Interviewer: The target is a DUF6794 domain-containing protein from Cyclonatronum: MYAYLSQTLLLTFMITLLTVPVNAQETQHPRTVQQAVITLAEELNEETRQQYREMEEEAFVGYGISLSDLGSTIISRWELGGHNTLSSFFNNQGLHTPTEMAEVILTSLHRYLNGRPMRLHAQIREMRAFWEGEEP

The starting nanobody, numbered sequentially along its chain, is: EVQLVESGGGVVQPGGSLRLSCVASRIISRFYYMAWYRQTPGNQRDWLATIARYDRTFYADSVKGRFTVSRDNAKNTVYLQMNSLRPEDTALYYCRDLFRDYWGQGTLVTVSS

Predicted structure:
Amino acid sequence: MYAYLSQTLLLTFMITLLTVPVNAQETQHPRTVQQAVITLAEELNEETRQQYREMEEEAFVGYGISLSDLGSTIISRWELGGHNTLSSFFNNQGLHTPTEMAEVILTSLHRYLNGRPMRLHAQIREMRAFWEGEEP
Amino acid sequence: EVQLVESGGGVVQPGGSLRLSCVASRIISRFYYMAWYRQTPGNQRDWLATIARYDRTFYADSVKGRFTVSRDNAKNTVYLQMNSLRPEDTALYYCRDLFRDYWGQGTLVTVSS
């Protein structure tokens, strides 16, 4: 549990940095992948975080896109692929479909939960290389 | 634009096997995430299996060990091999392109004596 005491500091720090109150229908969309990931992580209880942490990365992402509502929820909730700052970041990097954006966010969430760097541009390069027929 | 066409459904006895095919109508160099679902009357569609980038596969517990998803890139086809079929596997089976969010029209599988 105390390995996650930084979550309490993060919540206090986030409240200080994010003065806009969260309400049911007026939550601002995250503007960065990091903000998206922190938002998702803060909504998870510790049992769920541990379950996700223990999954292999590719299995977690496949589960999130295919079975669970995680992928579809974040696509709908944050209007991925629409006119917003987060989608524009992805568009500028060459990713245009909501499913690709959700994959990057879920991969980054899993890495965050495991204390690993997101390596965001490397993730995106790998996805672009896949479409060009290159091996990982 | 991609359209998906399922085929291979039919009537089979319990314990039998079928292989379903899902063919994309337009050639693409790679499938991203392709999945199989099934639906019985009055119920929502149930996820069965997914094949992801680089042929990583995932299965629902209800079909794990009996069903295998695979792909043949040369034919732009994704398959669902169904073994040890049971009467409760009777359903309309759909493939789905999770990248473009397209569904096929479905192919009927009936498992009965």

Designer: The structures and the effects of every edit are computed predictions, not measurements.

Interviewer: The first design changes the binder's phenylalanine 58 to valine. That CDR2 ring rests against the target's Glu58, Ala59 and Gly62. How well does it bind afterward?

Designer: Probably less well than the starting design, which remains our template. The model finds no reliable pose. Valine may be too short to cover that helix surface here.

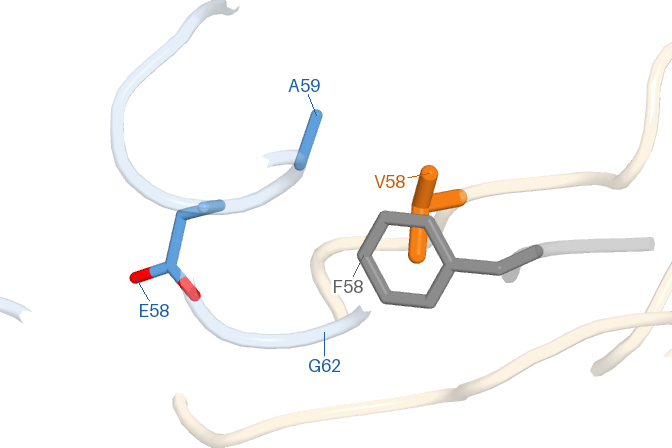
Phenylalanine 58 to valine beside target Glu58, Ala59 and Gly62, with the old side chain gray, the new one orange and target residues blue. The close-ups each come from a single predicted structure, whose polar contacts are dashed; a bond that most other predictions lack is treated as absent in the text.

Interviewer: Next come tyrosine 33 to isoleucine in CDR1 and tyrosine 54 to glycine in CDR2. Tyr33 touches the target's Ile65 and Glu103; Tyr54 touches its Phe130 and Pro136 and hydrogen-bonds to Glu134's backbone. Stronger or weaker?

Designer: Weaker, by prediction, with no dependable placement. Losing both rings probably removes useful packing, but their effects can't be separated.

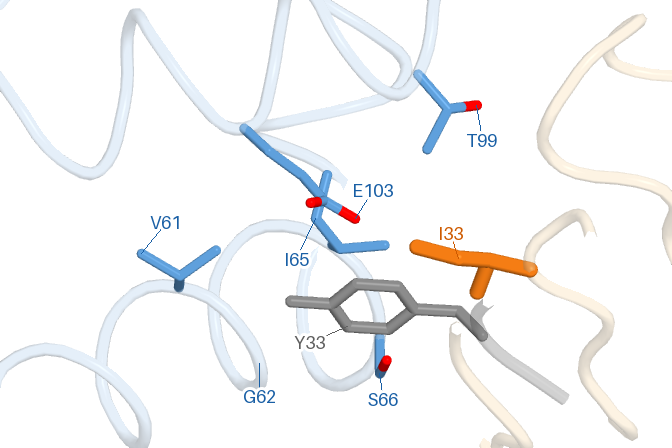
Tyrosine 33 to isoleucine, with target Val61, Gly62, Ile65 and Glu103.

Interviewer: How would binding shift with threonine 50 to lysine and tyrosine 54 to asparagine? Thr50, also in CDR2, hydrogen-bonds to the target's Ser66.

Designer: It would likely weaken, and the pose is uncertain. Lysine may crowd a short polar contact, while asparagine offers little surface to the target's Phe130. Either could be responsible.

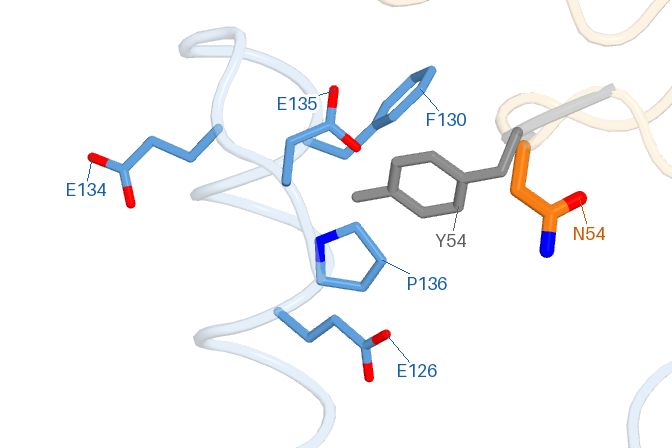
Tyrosine 54 to asparagine, overlaid on the earlier pose near target Phe130, Glu134 and Pro136.

Interviewer: Does tyrosine 54 to tryptophan, alone, outperform the template?

Designer: Yes, it is predicted to, and it becomes the template. Trp54 hydrogen-bonds to the target's Glu126 and lies against Ala129, Phe130, Glu134, Glu135 and Pro136. The broader ring seems to cover this helix end and loop better, although binder Leu98 loses its backbone hydrogen bond to target Thr99.

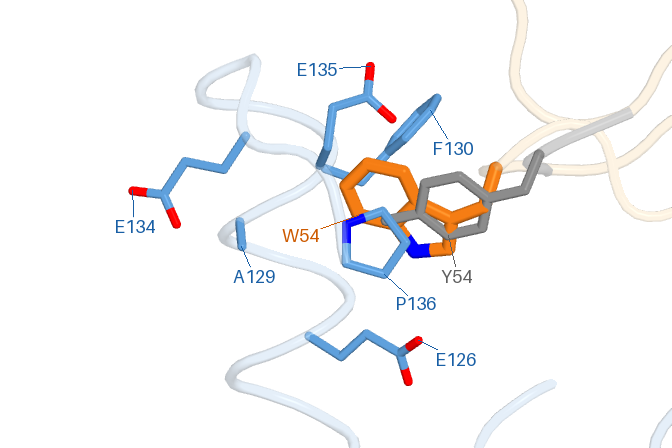
Tyrosine 54 to tryptophan among target Glu126, Ala129, Phe130 and Pro136.

Interviewer: Now phenylalanine 58 to valine comes with phenylalanine 99 to tyrosine. Phe99, in CDR3, contacts the target's Thr97, Glu100 and Trp131. How does this design bind?

Designer: Probably better than before, so both edits carry forward. Tyr99 keeps those neighbors, Val58 touches target Ala59 and Gly62, and Leu98 regains its backbone bond, while Trp54 leaves target Ala129. The contacts don't clearly explain the gain. Valine hurt earlier, but Trp54 and Tyr99 were both absent then.

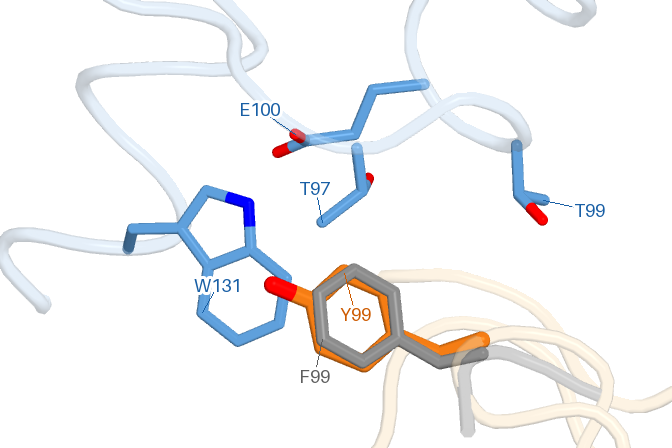
Phenylalanine 99 to tyrosine beside target Thr97, Glu100 and Trp131.

Interviewer: Take tyrosine 33 to phenylalanine. The tyrosine lies against the target's Ile65 and Glu103 and now hydrogen-bonds to that glutamate. A stronger binder or a weaker one?

Designer: A much weaker one, the model predicts, with no settled pose. Only the hydroxyl is removed, so its bond to Glu103 probably matters in this template.

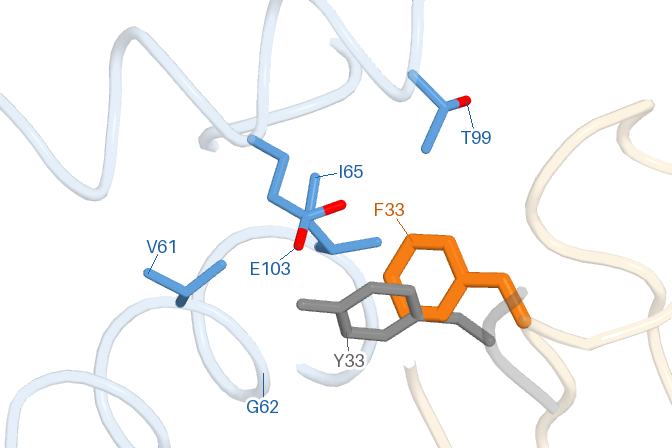
Tyrosine 33 to phenylalanine near target Ile65 and Glu103.

Interviewer: What would arginine 56 to alanine do? This CDR2 arginine forms a salt bridge with the target's Glu58.

Designer: Binding would probably strengthen greatly, and this becomes the template. Ala56 still touches Glu58 and hydrogen-bonds to it through backbone. Binder Ala52 also reaches Glu58, Thr50 meets target Gly62, and Tyr32 packs against target Glu103. Removing the long side chain may let CDR2 settle closer, outweighing the salt bridge.

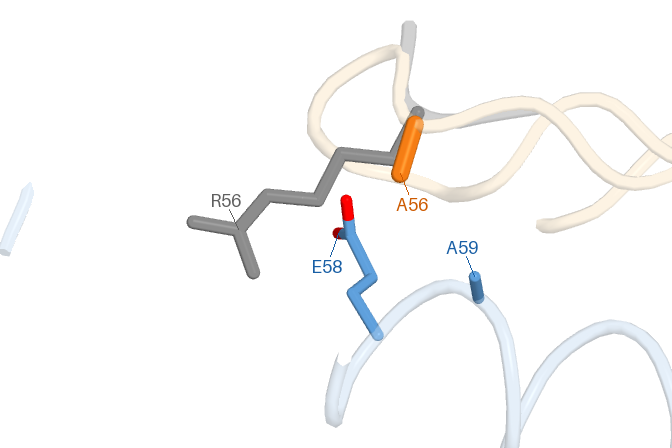
Arginine 56 to alanine by target Glu58 and Ala59, with the old binder overlaid on the new pose.

Interviewer: Consider tyrosine 32 to arginine in CDR1 and leucine 98 to proline in CDR3. Tyr32 contacts the target's Thr99, Glu100 and Trp131 and hydrogen-bonds to Glu103. Leu98 touches target Ile65 and Ser66, besides its backbone bond. Does the pair outperform the template?

Designer: No, they are predicted to perform alike, so the template stays. The pose shifts. Arg32 forms salt bridges with target Glu103 and Glu126 and lies along Met127, Phe130 and Trp131, while Pro98 keeps only Ile65. Binder Tyr99 gains a hydrogen bond to Glu103, and Arg53 trades target Glu100 for Glu126. Gains and losses may cancel.

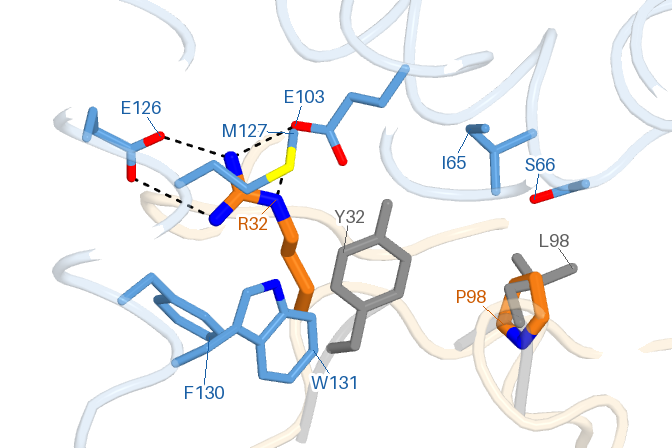
Tyrosine 32 to arginine and leucine 98 to proline, with target Ile65, Glu103, Glu126 and Trp131.

Interviewer: Then arginine 53 to aspartate and tryptophan 54 to tyrosine. In CDR2, Arg53 pairs with the target's Glu100 and Glu103 and touches Met127 and Phe130. Trp54 now contacts target Glu58, Phe130 and Pro136. How is binding afterward?

Designer: Probably far worse, and no convincing pose emerges. Aspartate among glutamates should be repelled, but the design also undoes the helpful tryptophan, so both may contribute.

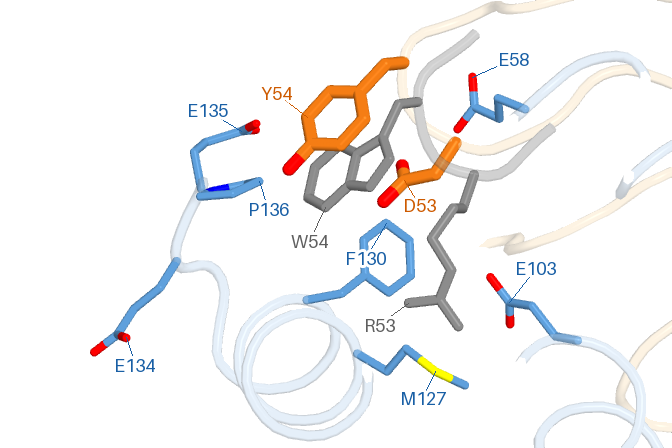
Arginine 53 to aspartate and tryptophan 54 to tyrosine, overlaid on the earlier pose near target Glu103, Phe130 and Pro136.

Interviewer: Is tyrosine 33 to isoleucine with tryptophan 54 to arginine stronger or weaker? Tyr33 now covers the target's Val61, Gly62 and Ile65 and still bonds to Glu103.

Designer: Far weaker, as modelled. Ile33 only grazes Ile65 and Glu103. Arg54 forms salt bridges with target Glu58 and Glu126 but leaves Phe130 and Pro136. The new charge pairs apparently can't replace what the two rings supplied.

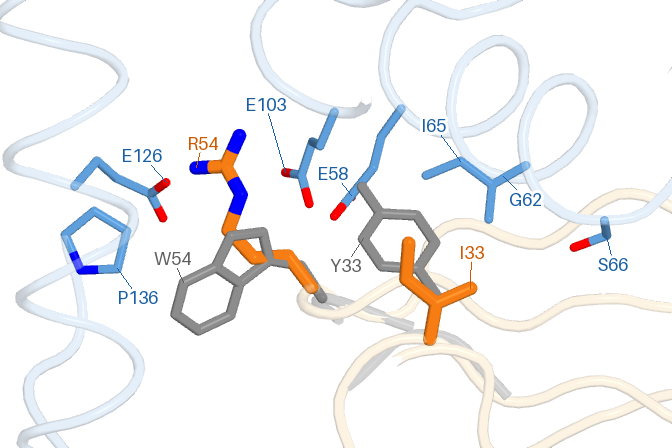
Tryptophan 54 to arginine and tyrosine 33 to isoleucine, with target Glu58, Ile65, Glu103 and Glu126.

Interviewer: How would binding shift with tyrosine 33 to isoleucine by itself?

Designer: It would likely weaken sharply, with no trustworthy pose. Like phenylalanine, isoleucine cannot hydrogen-bond to the target's Glu103, which again suggests this template depends on that bond.

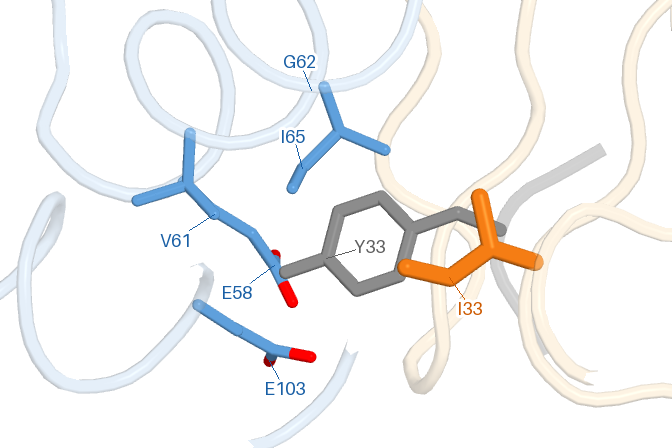
Tyrosine 33 to isoleucine near target Val61, Gly62, Ile65 and Glu103.

Interviewer: Do arginine 53 to asparagine and arginine 96 to leucine outperform the template? Arg96, in CDR3, only brushes the target's Ile65, Ser66 and Ser72.

Designer: No, they are expected to underperform badly, and the model can't place the binder with confidence. Two positive charges facing an acidic target disappear, along with Arg53's salt bridges. Arg96 might also support its own loop, so the cause stays open.

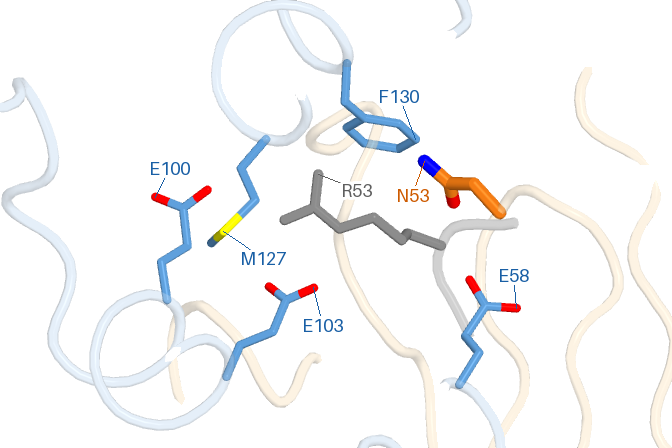
Arginine 53 to asparagine, overlaid on the earlier pose near target Glu100, Glu103, Met127 and Phe130.

Interviewer: Another design combines phenylalanine 31 to leucine, tyrosine 32 to arginine, tyrosine 33 to isoleucine and leucine 98 to proline. Phe31, in CDR1, makes only glancing contact with the target's Phe130. How well does this bind?

Designer: Probably better, and all four edits enter the template. Arg32 bridges target Glu103 and Glu126, and Tyr99 hydrogen-bonds to Glu103. Ile33 fits against target Val61, Gly62 and Ile65. Pro98 touches Ile65 and keeps the backbone bond to target Thr99, while Leu31 stays peripheral. Arg53 loses target Glu100 and Met127.

Plausibly, with Arg32 and Tyr99 satisfying Glu103, position 33 can be purely hydrophobic. Still, no single edit can take the credit.

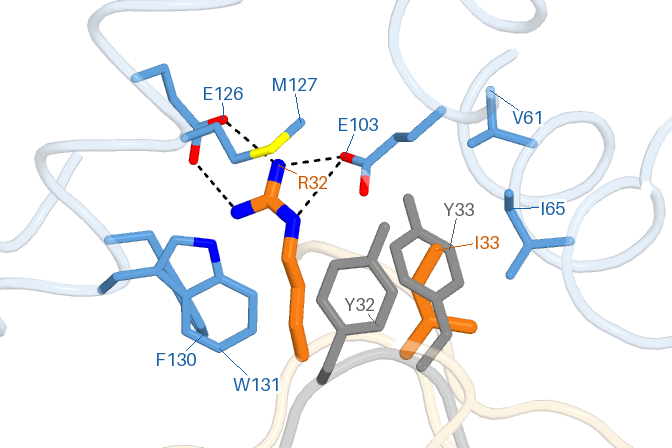
Tyrosine 32 to arginine and tyrosine 33 to isoleucine, with target Val61, Ile65, Glu103 and Glu126.

Interviewer: What about threonine 50 to serine? Thr50 now touches the target's Gly62 and Ser66 and hydrogen-bonds to the latter. Stronger or weaker?

Designer: Neither; predicted binding is about equal, and threonine stays. Ser50 keeps the hydrogen bond and the Gly62 contact, so the methyl group seems dispensable.

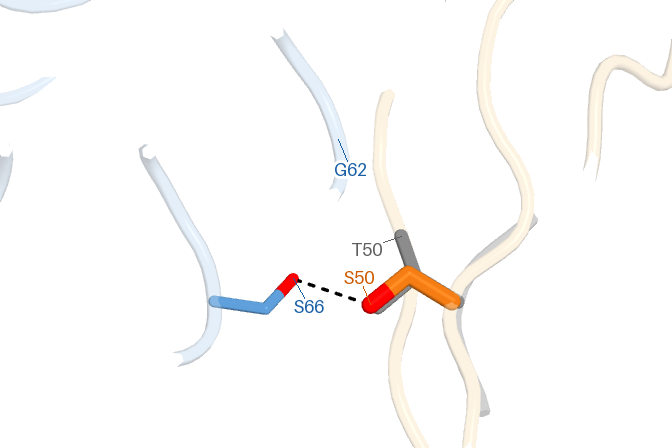
Threonine 50 to serine beside target Gly62 and Ser66.

Interviewer: How would binding shift with leucine 31 to phenylalanine and arginine 100 to leucine? Leu31 skims the target's Phe130, and Arg100, in CDR3, skims its Trp131.

Designer: It would likely weaken greatly, so neither is kept. Phe31 remains marginal and Leu100 makes no lasting contact. Binder Arg30 loses its packing against target Gly133, and Trp47 against Ser66. These small changes hardly explain the drop; lost positive charge or altered loop shape might.

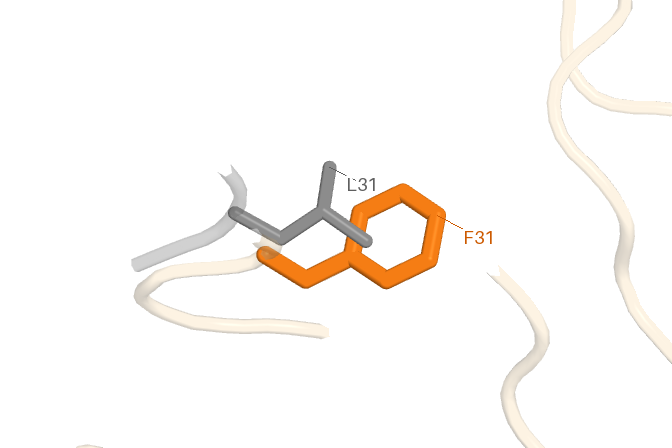
Leucine 31 to phenylalanine, with no target residue close enough to be drawn.

Interviewer: Which design is best overall?

Designer: The template from the four-edit combination, with a confidently modelled interface and far better predicted binding than the start: EVQLVESGGGVVQPGGSLRLSCVASRIISRLRIMAWYRQTPGNQRDWLATIARWDATVYADSVKGRFTVSRDNAKNTVYLQMNSLRPEDTALYYCRDPYRDYWGQGTLVTVSS

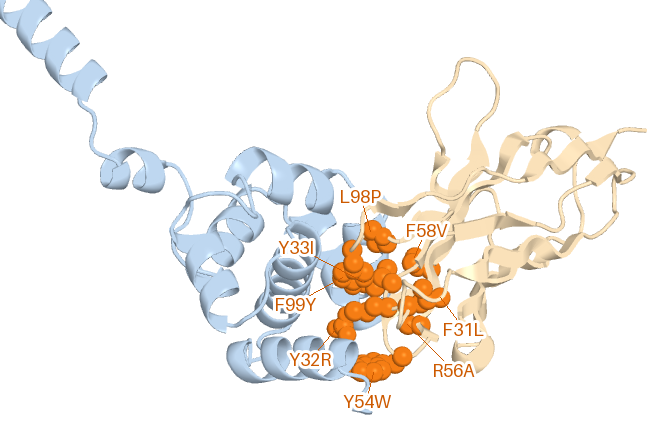
The final complex, with the target pale blue, the binder pale orange and side chains that differ from the start as orange spheres.

Interviewer: What does this target want from a binder?

Designer: The predictions favor polar partners for its Glu103, supplied here by Arg32 and Tyr99, which also pack against its Trp131. Along the target's Val61 to Ile65 stretch, they favor compact hydrophobic residues, Ile33, Val58 and Pro98, though these helped only in combinations. They also favor tryptophan at binder position 54 near target Pro136, alanine at 56 beside target Glu58, and a small hydroxyl side chain at 50 for target Ser66. The unedited Arg30 holds the target's backbone at Phe130 and Glu134, while framework Tyr37 and Trp47 engage its Ser66.

They argue against removing Tyr33's hydroxyl before Glu103 has other partners and, less certainly, against shrinking position 54 or replacing the binder's Arg53, Arg96 or Arg100. Yet extra salt bridges are no guarantee on this acidic surface: at position 56, the model much prefers a small side chain.